# Designing a nanobody against a Mesorhizobium DUF6894 protein

The target is a DUF6894 domain-containing protein from Mesorhizobium, possibly one domain of it: MPVFFFDIQDGKTRSPDTEGTEYLGIAEAQADAIRMLVAIAQDEWHDGVKSALAVQVYDDKHRPVVAAKIDCAVTVYDGPLRAN

The starting nanobody, numbered sequentially along the chain: EVQLLESGGGEVQPGGSLRLSCAASGFTFRIKAVSWYRQAPGKQREWVSTIDFARTTYYAESVKGRFTISRDNAKNTLYLQMSSLRAEDTAVYYCAKILKGTRPDLFSESGVDYWGQGTLVTVKP

Modelled complex:
Amino acid sequence: MPVFFFDIQDGKTRSPDTEGTEYLGIAEAQADAIRMLVAIAQDEWHDGVKSALAVQVYDDKHRPVVAAKIDCAVTVYDGPLRAN
Amino acid sequence: EVQLLESGGGEVQPGGSLRLSCAASGFTFRIKAVSWYRQAPGKQREWVSTIDFARTTYYAESVKGRFTISRDNAKNTLYLQMSSLRAEDTAVYYCAKILKGTRPDLFSESGVDYWGQGTLVTVKP
Repeated sequence: MPVFFFDIQDGKTRSPDTEGTEYLGIAEAQADAIRMLVAIAQDEWHDGVKSALAVQVYDDKHRPVVAAKIDCAVTVYDGPLRAN
Repeated sequence: EVQLLESGGGEVQPGGSLRLSCAASGFTFRIKAVSWYRQAPGKQREWVSTIDFARTTYYAESVKGRFTISRDNAKNTLYLQMSSLRAEDTAVYYCAKILKGTRPDLFSESGVDYWGQGTLVTVKP
């Protein structure tokens, strides 16, 4: 079965995947790449710390085959939150 | 180097509870599925539970409702909370790292590439 490697970029931190995971094919690896991003965002962003989060998926010949990213942008408006 | 270090085993009365831990190192824990297996004396090692990177959980029928698998990705640690323990739960419990992302292989030894050394759980008669 083909092996895919998931290289995670979380802000300035890069977490390379040196062991890989076996899948039936690229479609299954891509689905899990998306699930990885969502799971990492859920863990890391609940504290209010926001950063760009991306995954680069490589095949067993080290060719990039999938790239995915997730961004969160927050706008806080300075309005009349105090009672008059 | 991949390491899986189980702890928390011991003796417990029937109906009691125990929490097992598995400290992982040498791989990117947060993106791998991890499992618990157990082996009673004289029996084949059997699958107990799996949790994937997205915290989807799977349980053997014999432990559903009594055991809870969880993970702490910040501590690179896998847990098994066992409750309502019975004599048939007596076994060495193994932490396992899953190499394969295919659903059938999440529940079988063919998907495992690394085993811990095990921790003994004994449920007294």

All structures and effects on binding described here are computed predictions, not measurements.

1. Problem: What does Arg30Asn/Arg55Tyr, spanning the binder's CDR1 and CDR2 loops, do? Solution: The design comes out about level in the prediction, so the starting sequence remains the incumbent. Asn30 still touches target Ile40 but loses the salt bridge to target Glu44. Tyr55 rests against target Asp43, replacing a salt bridge with a hydrogen bond. Neither charge pair appears essential here.

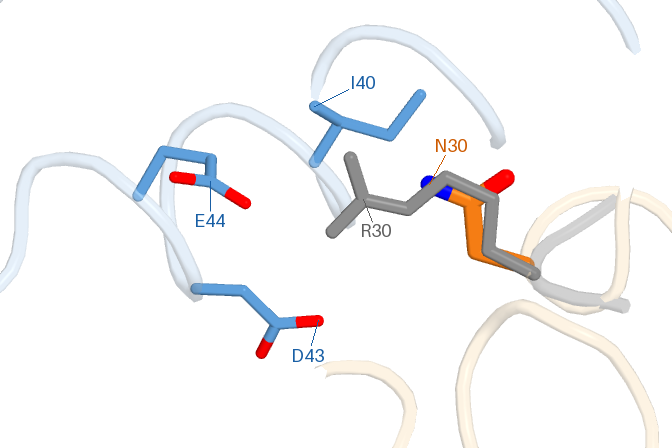
Arg30Asn, with the old side chain in gray, the new one in orange, and target Ile40, Asp43 and Glu44 in blue. Only one of the repeated predictions is pictured each time, with dashes for its possible hydrogen bonds; a bond that most other predictions lack is treated as absent in the text.

2. Problem: How does Thr28Ala in CDR1 fare? Solution: It roughly ties with the incumbent, which stays. Thr28 hydrogen-bonds to the backbone of target Pro16, whereas alanine has no hydroxyl and makes no lasting contact. That bond seems to contribute little, perhaps because water can satisfy the same groups.

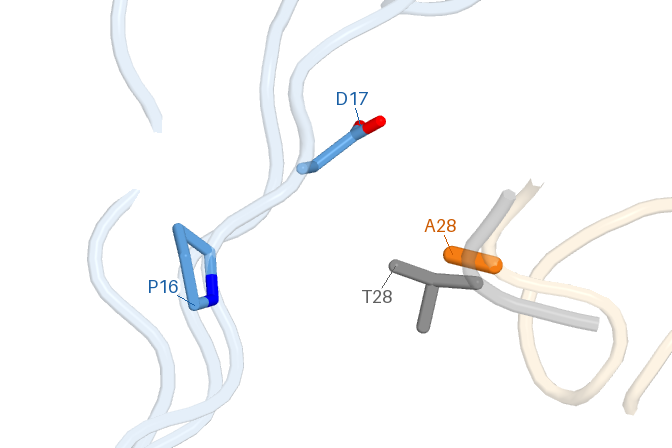
Thr28Ala beside target Pro16 and Asp17.

3. Problem: What follows from Ala54Trp/Arg55Asn in CDR2? Solution: The prediction puts it far behind. In the incumbent, Ala54 grazes Arg35 and Ala39 on the target's helix, and Arg55 pairs with target Asp43. The variant cannot be placed reliably, so its contacts are unknown. Tryptophan may be too bulky so near the helix, though neither change is tested alone.

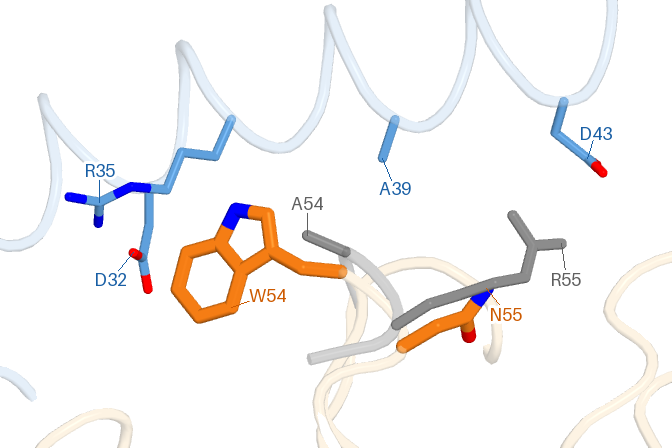
Ala54Trp/Arg55Asn with target Asp32, Arg35, Ala39 and Asp43.

4. Problem: Where does Arg30Asn/Lys100His, in CDR1 and CDR3, land? Solution: It comes out behind in the prediction. Asn30 gives up the salt bridge to target Glu44 and only brushes target Ile40. His100 lies against target Glu22, as lysine does, and adds a hydrogen bond. Histidine is mostly neutral, so both changes remove positive charge near acidic residues, which may outweigh the new bond.

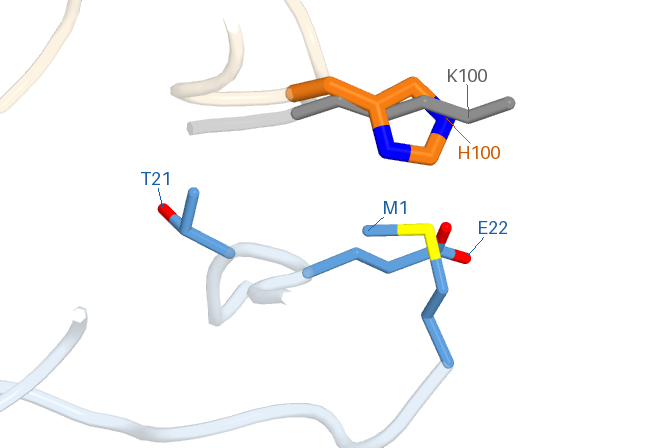
Lys100His near target Met1, Thr21 and Glu22.

5. Problem: What happens with Arg30Ile/Asp52Arg, in CDR1 and CDR2? Solution: This design falls far behind, with no dependable predicted arrangement on the target. The incumbent has salt bridges from Arg30 to target Glu44 and from Asp52 to target Arg35. Reversing the charge at position 52 plausibly turns attraction into repulsion, although Ile30 may share the blame.

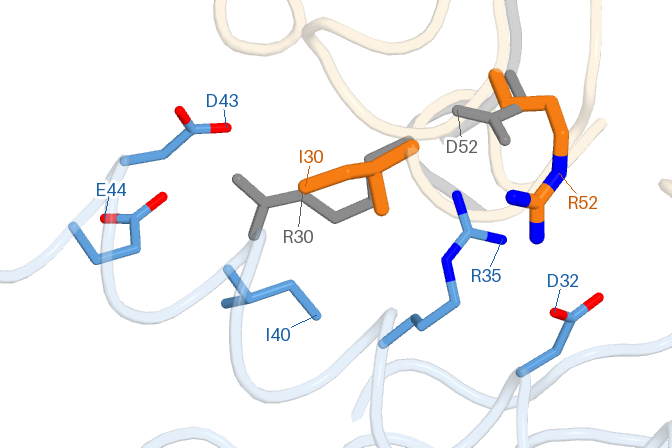
Arg30Ile/Asp52Arg laid onto the incumbent's pose, with target Asp32, Arg35, Ile40, Asp43 and Glu44.

6. Problem: What does Thr102Ser do in CDR3? Solution: The prediction is essentially unchanged, and the incumbent stays. Serine preserves threonine's contact with target Leu24 and adds hydrogen bonds to that residue's backbone and to target Glu28. Extra polar contacts do not automatically improve a design, since they usually replace bonds to water.

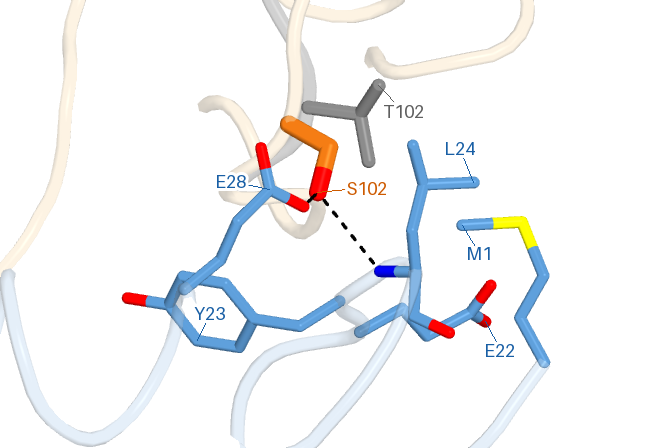
Thr102Ser among target Met1, Glu22, Tyr23, Leu24 and Glu28.

7. Problem: How does Thr56Arg/Asp113Glu, in CDR2 and CDR3, compare? Solution: It ends up behind the incumbent. Thr56 hydrogen-bonds to target Arg35, whereas Arg56 brings a like charge close, and binder Asp52 loses its salt bridge there. Glu113 avoids Asp113's close approach to the similarly charged target Glu19, and binder Arg30 gains contacts with target Asp10 and Ser15. The disruption around target Arg35 probably outweighs these gains.

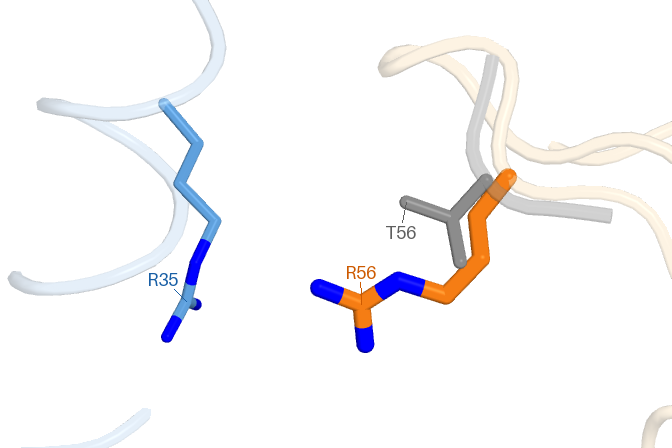
Thr56Arg next to target Arg35.

8. Problem: What is the effect of Arg55Ile alone? Solution: It comes out far behind in the prediction. The salt bridge to target Asp43 is no longer possible, and the binder's placement becomes uncertain. Lost charge is an incomplete explanation, because design 1 tolerates tyrosine here. Isoleucine branches right beside the backbone and may not suit the shape of CDR2.

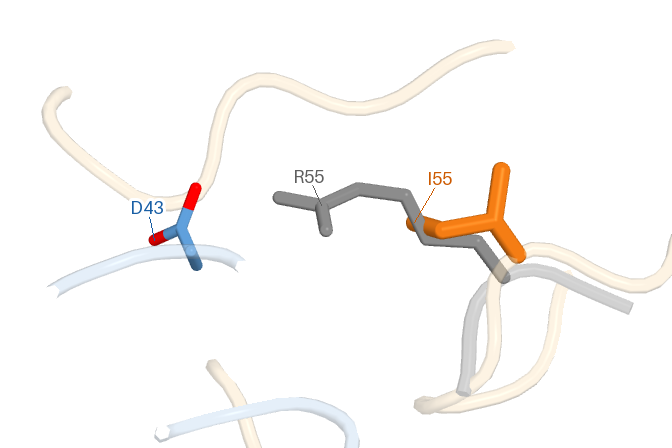
Arg55Ile with target Asp43.

9. Problem: What comes of Ile31Val/Leu99Ile, in CDR1 and CDR3? Solution: The result is a near tie, and neither change is kept. Val31 retains contact with target Met36 and touches target Ile8 instead of Asp17. Ile99 stops nestling against target Glu22 but keeps the backbone hydrogen bond to it. Together, these modest hydrophobic swaps appear tolerated.

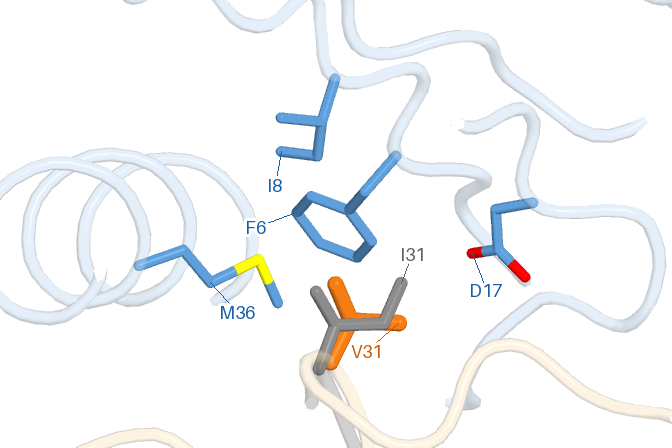
Ile31Val amid target Phe6, Ile8, Asp17 and Met36.

10. Problem: How does Thr28Leu/Tyr114His, in CDR1 and CDR3, turn out? Solution: It comes out ahead in the prediction and becomes the incumbent. Leu28 trades the hydrogen bond to target Pro16 for packing against target Ser15 and Asp17. Binder Arg30 leaves target Glu44 and settles against target Ala39, hydrogen-bonding to its backbone. Position 114 makes no persistent contact before or after. A better CDR1 fit is plausible, but His114 could contribute indirectly.

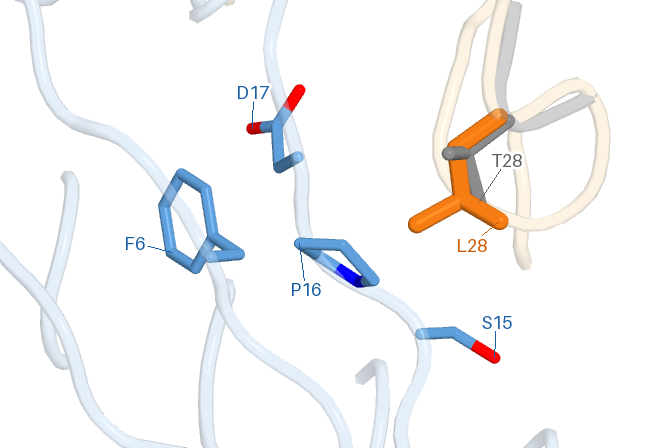
Thr28Leu alongside target Phe6, Ser15, Pro16 and Asp17.

11. Problem: What does Phe53Trp/Thr102Ala, in CDR2 and CDR3, bring? Solution: The design lands far behind the new incumbent. Phe53 lies across Asp32, Arg35 and Met36 of the target's helix, and the larger tryptophan misses Met36. Ala102 loses threonine's contacts with target Met1 and Leu24 and merely skims target Glu22. Hydrophobic contact shrinks at both sites, and either loss could matter.

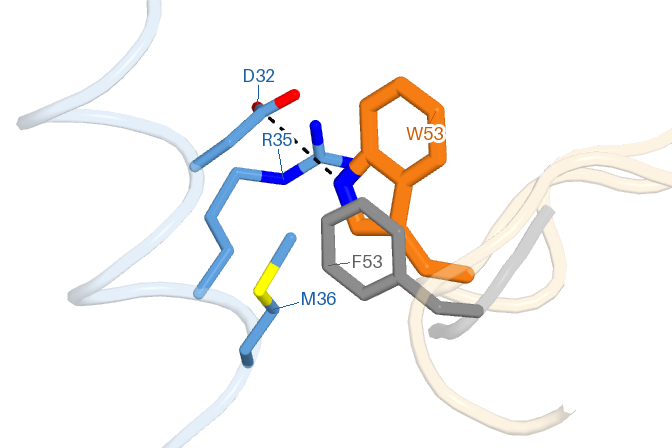
Phe53Trp against target Asp32, Arg35 and Met36.

12. Problem: What about Leu99Pro/Thr102Val, both in CDR3? Solution: In the prediction, it comes out behind. Pro99 keeps the backbone hydrogen bond with target Glu22, and Val102 adds target Tyr23 to the existing contacts with target Met1 and Leu24. These contacts do not explain the setback. Proline's rigid ring might strain the loop.

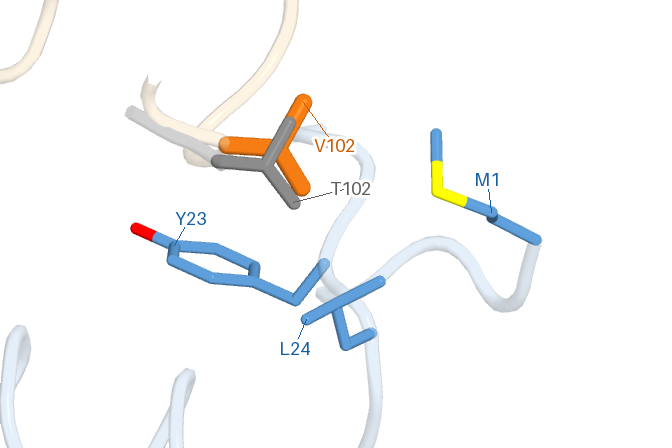
Thr102Val with target Met1, Tyr23 and Leu24.

13. Problem: Where does Arg30Tyr/Gly101Leu, in CDR1 and CDR3, stand? Solution: It is predicted to be far behind. Tyr30 keeps contact with target Ile40 and reaches target Ile8 and Ser15, but lacks the hydrogen bond to target Ala39 and the salt bridge Arg30 now makes with target Asp43. Leu101 touches target Thr21 and Tyr23, while binder positions 99 and 101 lose their backbone bonds to target Glu22. Binder Lys32 also loses its salt bridge to target Asp17. A bulky replacement for glycine may displace CDR3, though the changes cannot be separated.

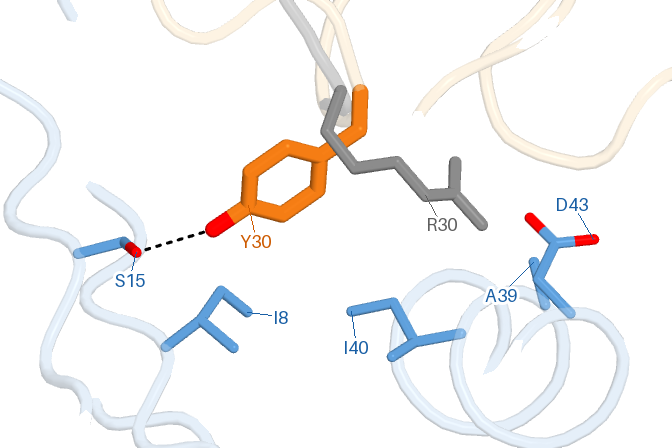
Arg30Tyr with target Ile8, Ser15, Ala39, Ile40 and Asp43.

14. Problem: How does Arg30Gly fare by itself? Solution: The prediction places it behind the incumbent. Arginine lies along target Ala39 and Ile40, hydrogen-bonds to the former's backbone and pairs with target Asp43. Glycine maintains none of this, suggesting that a long, positive side chain suits this part of the helix.

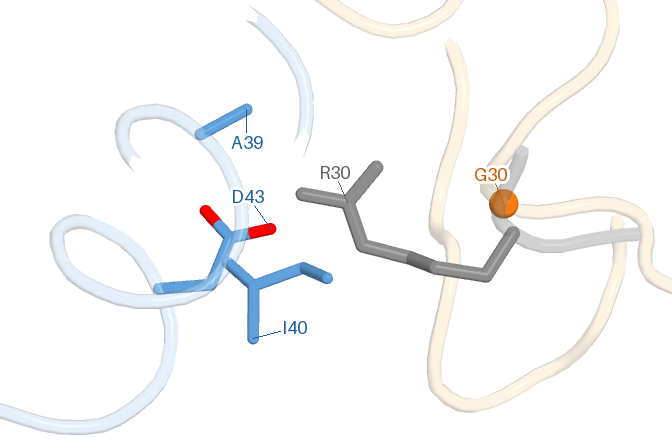
Arg30Gly opposite target Ala39, Ile40 and Asp43.

15. Problem: What results from Arg55Gly/Val112Ala, in CDR2 and CDR3? Solution: This design comes out ahead, and both changes carry forward. Gly55 gives up the salt bridge to target Asp43, and position 112 has no regular target contact in either form. Elsewhere, binder Val2 meets target Glu19 and binder Leu99 leans on target Glu22. The changed residues' contacts do not explain the gain. Glycine may ease a loop shape that tolerates arginine and tyrosine but resists isoleucine, or Ala112 may help indirectly.

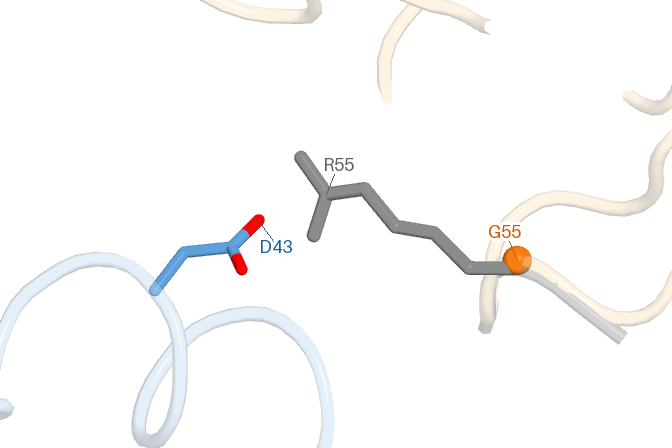
Arg55Gly near target Asp43.

16. Problem: What does Ile31Trp/Thr102Ile, in CDR1 and CDR3, do? Solution: It drops far behind in the prediction. Trp31 still touches target Ile8 and Met36 but exchanges target Asp17 for Ile40. Ile102 loses threonine's hold on target Tyr23 and Leu24. Binder Val2, Leu28 and Arg30 also shed contacts, suggesting that added bulk at one or both sites shifts the binder.

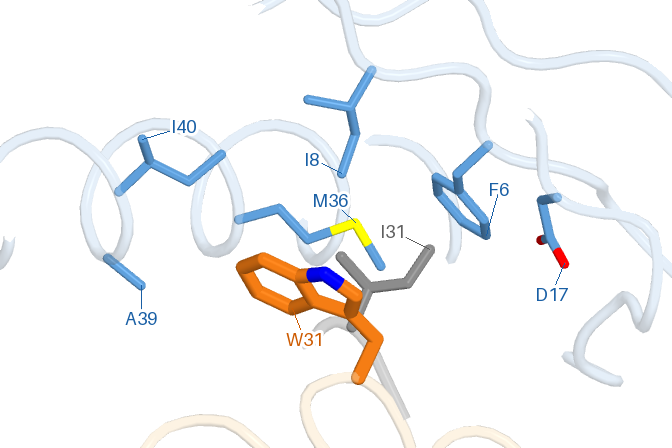
Ile31Trp among target Phe6, Ile8, Asp17, Met36, Ala39 and Ile40.

17. Problem: How does Phe53Ile/Asp105Phe, in CDR2 and CDR3, compare? Solution: It runs about even, so the incumbent stands. Like phenylalanine, Ile53 covers target Asp32, Arg35 and Met36, hinting that an aromatic ring is optional. Phe105 makes fuller contact with target Met1 than aspartate does. Gains elsewhere, including a salt bridge from binder Lys32 to target Glu19, may offset losses at binder Val2, Leu28 and Arg30.

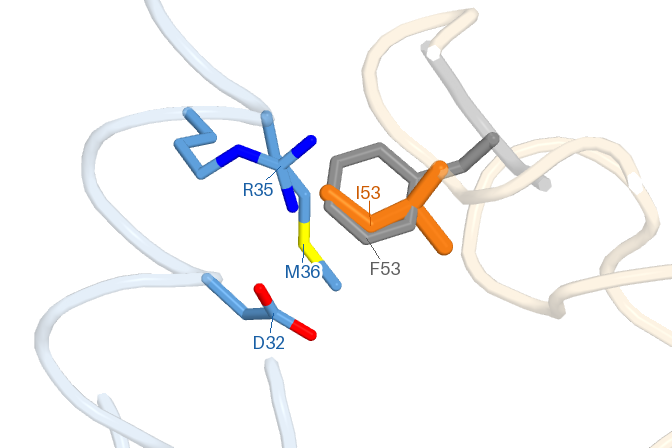
Phe53Ile against target Asp32, Arg35 and Met36.

18. Problem: What is the effect of Leu99Ala in CDR3? Solution: The prediction puts it ahead, making it the incumbent. Alanine keeps the backbone hydrogen bond with target Glu22 without leucine's packing against that residue, and binder Lys32 loses a hydrogen bond to target Gly20. No new contact accounts for the improvement. Perhaps this position works mainly through its backbone, which a small side chain accommodates more easily.

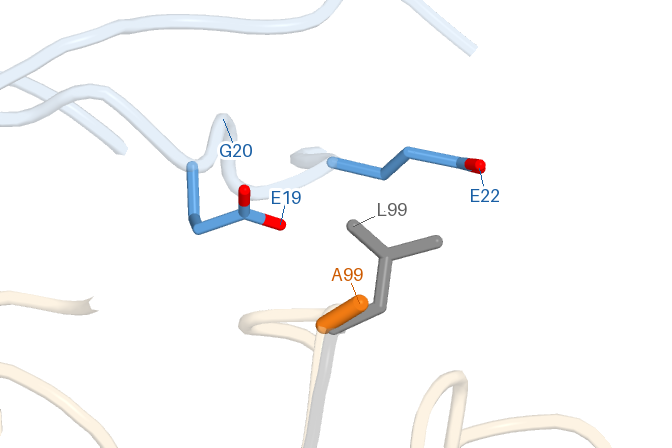
Leu99Ala beside target Glu19, Gly20 and Glu22.

19. Problem: What happens with Lys32Arg in CDR1? Solution: It comes out behind in the prediction, so lysine stays. Both residues form a salt bridge with target Asp17, but only lysine also rests against target Glu19 and hydrogen-bonds to its backbone and to target Thr21. Binder Phe27 loses contact with target Glu19 too. Lysine's compact tip seems to fit this loop better than arginine's broad, flat one.

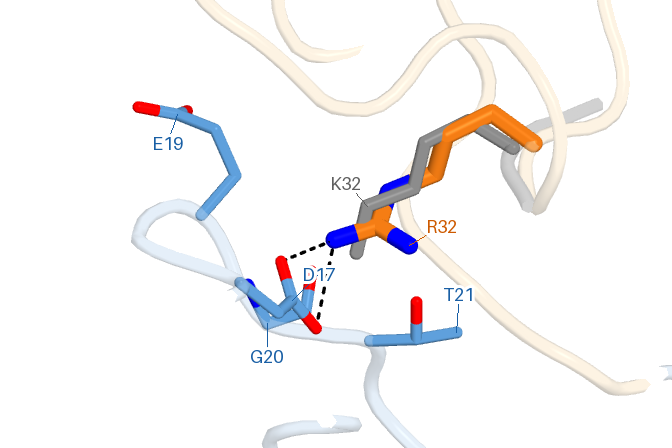
Lys32Arg with target Asp17, Glu19, Gly20 and Thr21.

The best design overall carries Thr28Leu/Arg55Gly/Leu99Ala/Val112Ala/Tyr114His. It comes out far ahead of the start in the prediction, with a confidently modelled interface.

Its sequence is: EVQLLESGGGEVQPGGSLRLSCAASGFLFRIKAVSWYRQAPGKQREWVSTIDFAGTTYYAESVKGRFTISRDNAKNTLYLQMSSLRAEDTAVYYCAKIAKGTRPDLFSESGADHWGQGTLVTVKP

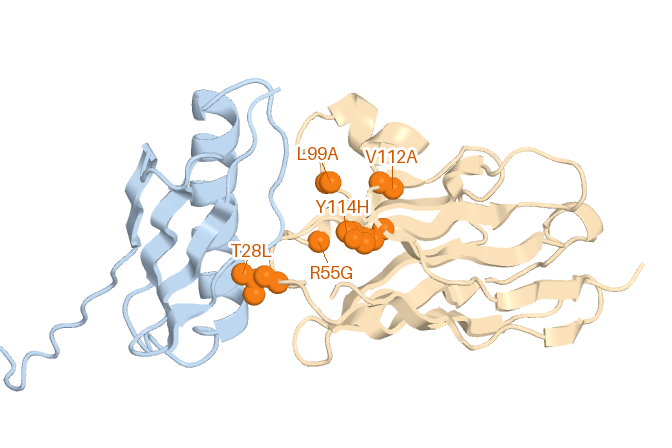
The final complex, with the target in pale blue, the binder in pale orange and side chains that differ from the start as orange spheres.

Along the target's acidic loop, the predictions favor well-placed lysines and close backbone pairing. Binder Lys32 and Lys97 form salt bridges with target Asp17 and Glu19, respectively, while the small Ala99 and Gly101 bond to the backbone of target Glu22. Threonine or serine at binder position 102 suits target Leu24.

Along the target's helix, they favor Arg30 reaching target Ala39, Ile40 and Asp43, an acidic residue at position 52 facing target Arg35, and moderately sized hydrophobic residues at 31 and 53 against target Met36. Binder Leu28 and Gly55 belong to improved designs, although each arrives with a second change.

The predictions disfavor glycine at binder position 30, arginine at 32 and isoleucine at 55. Paired changes also argue, less conclusively, against tryptophan at 31, 53 or 54, proline at 99, bulk at 101, and positive charge at 52 or 56 beside target Arg35.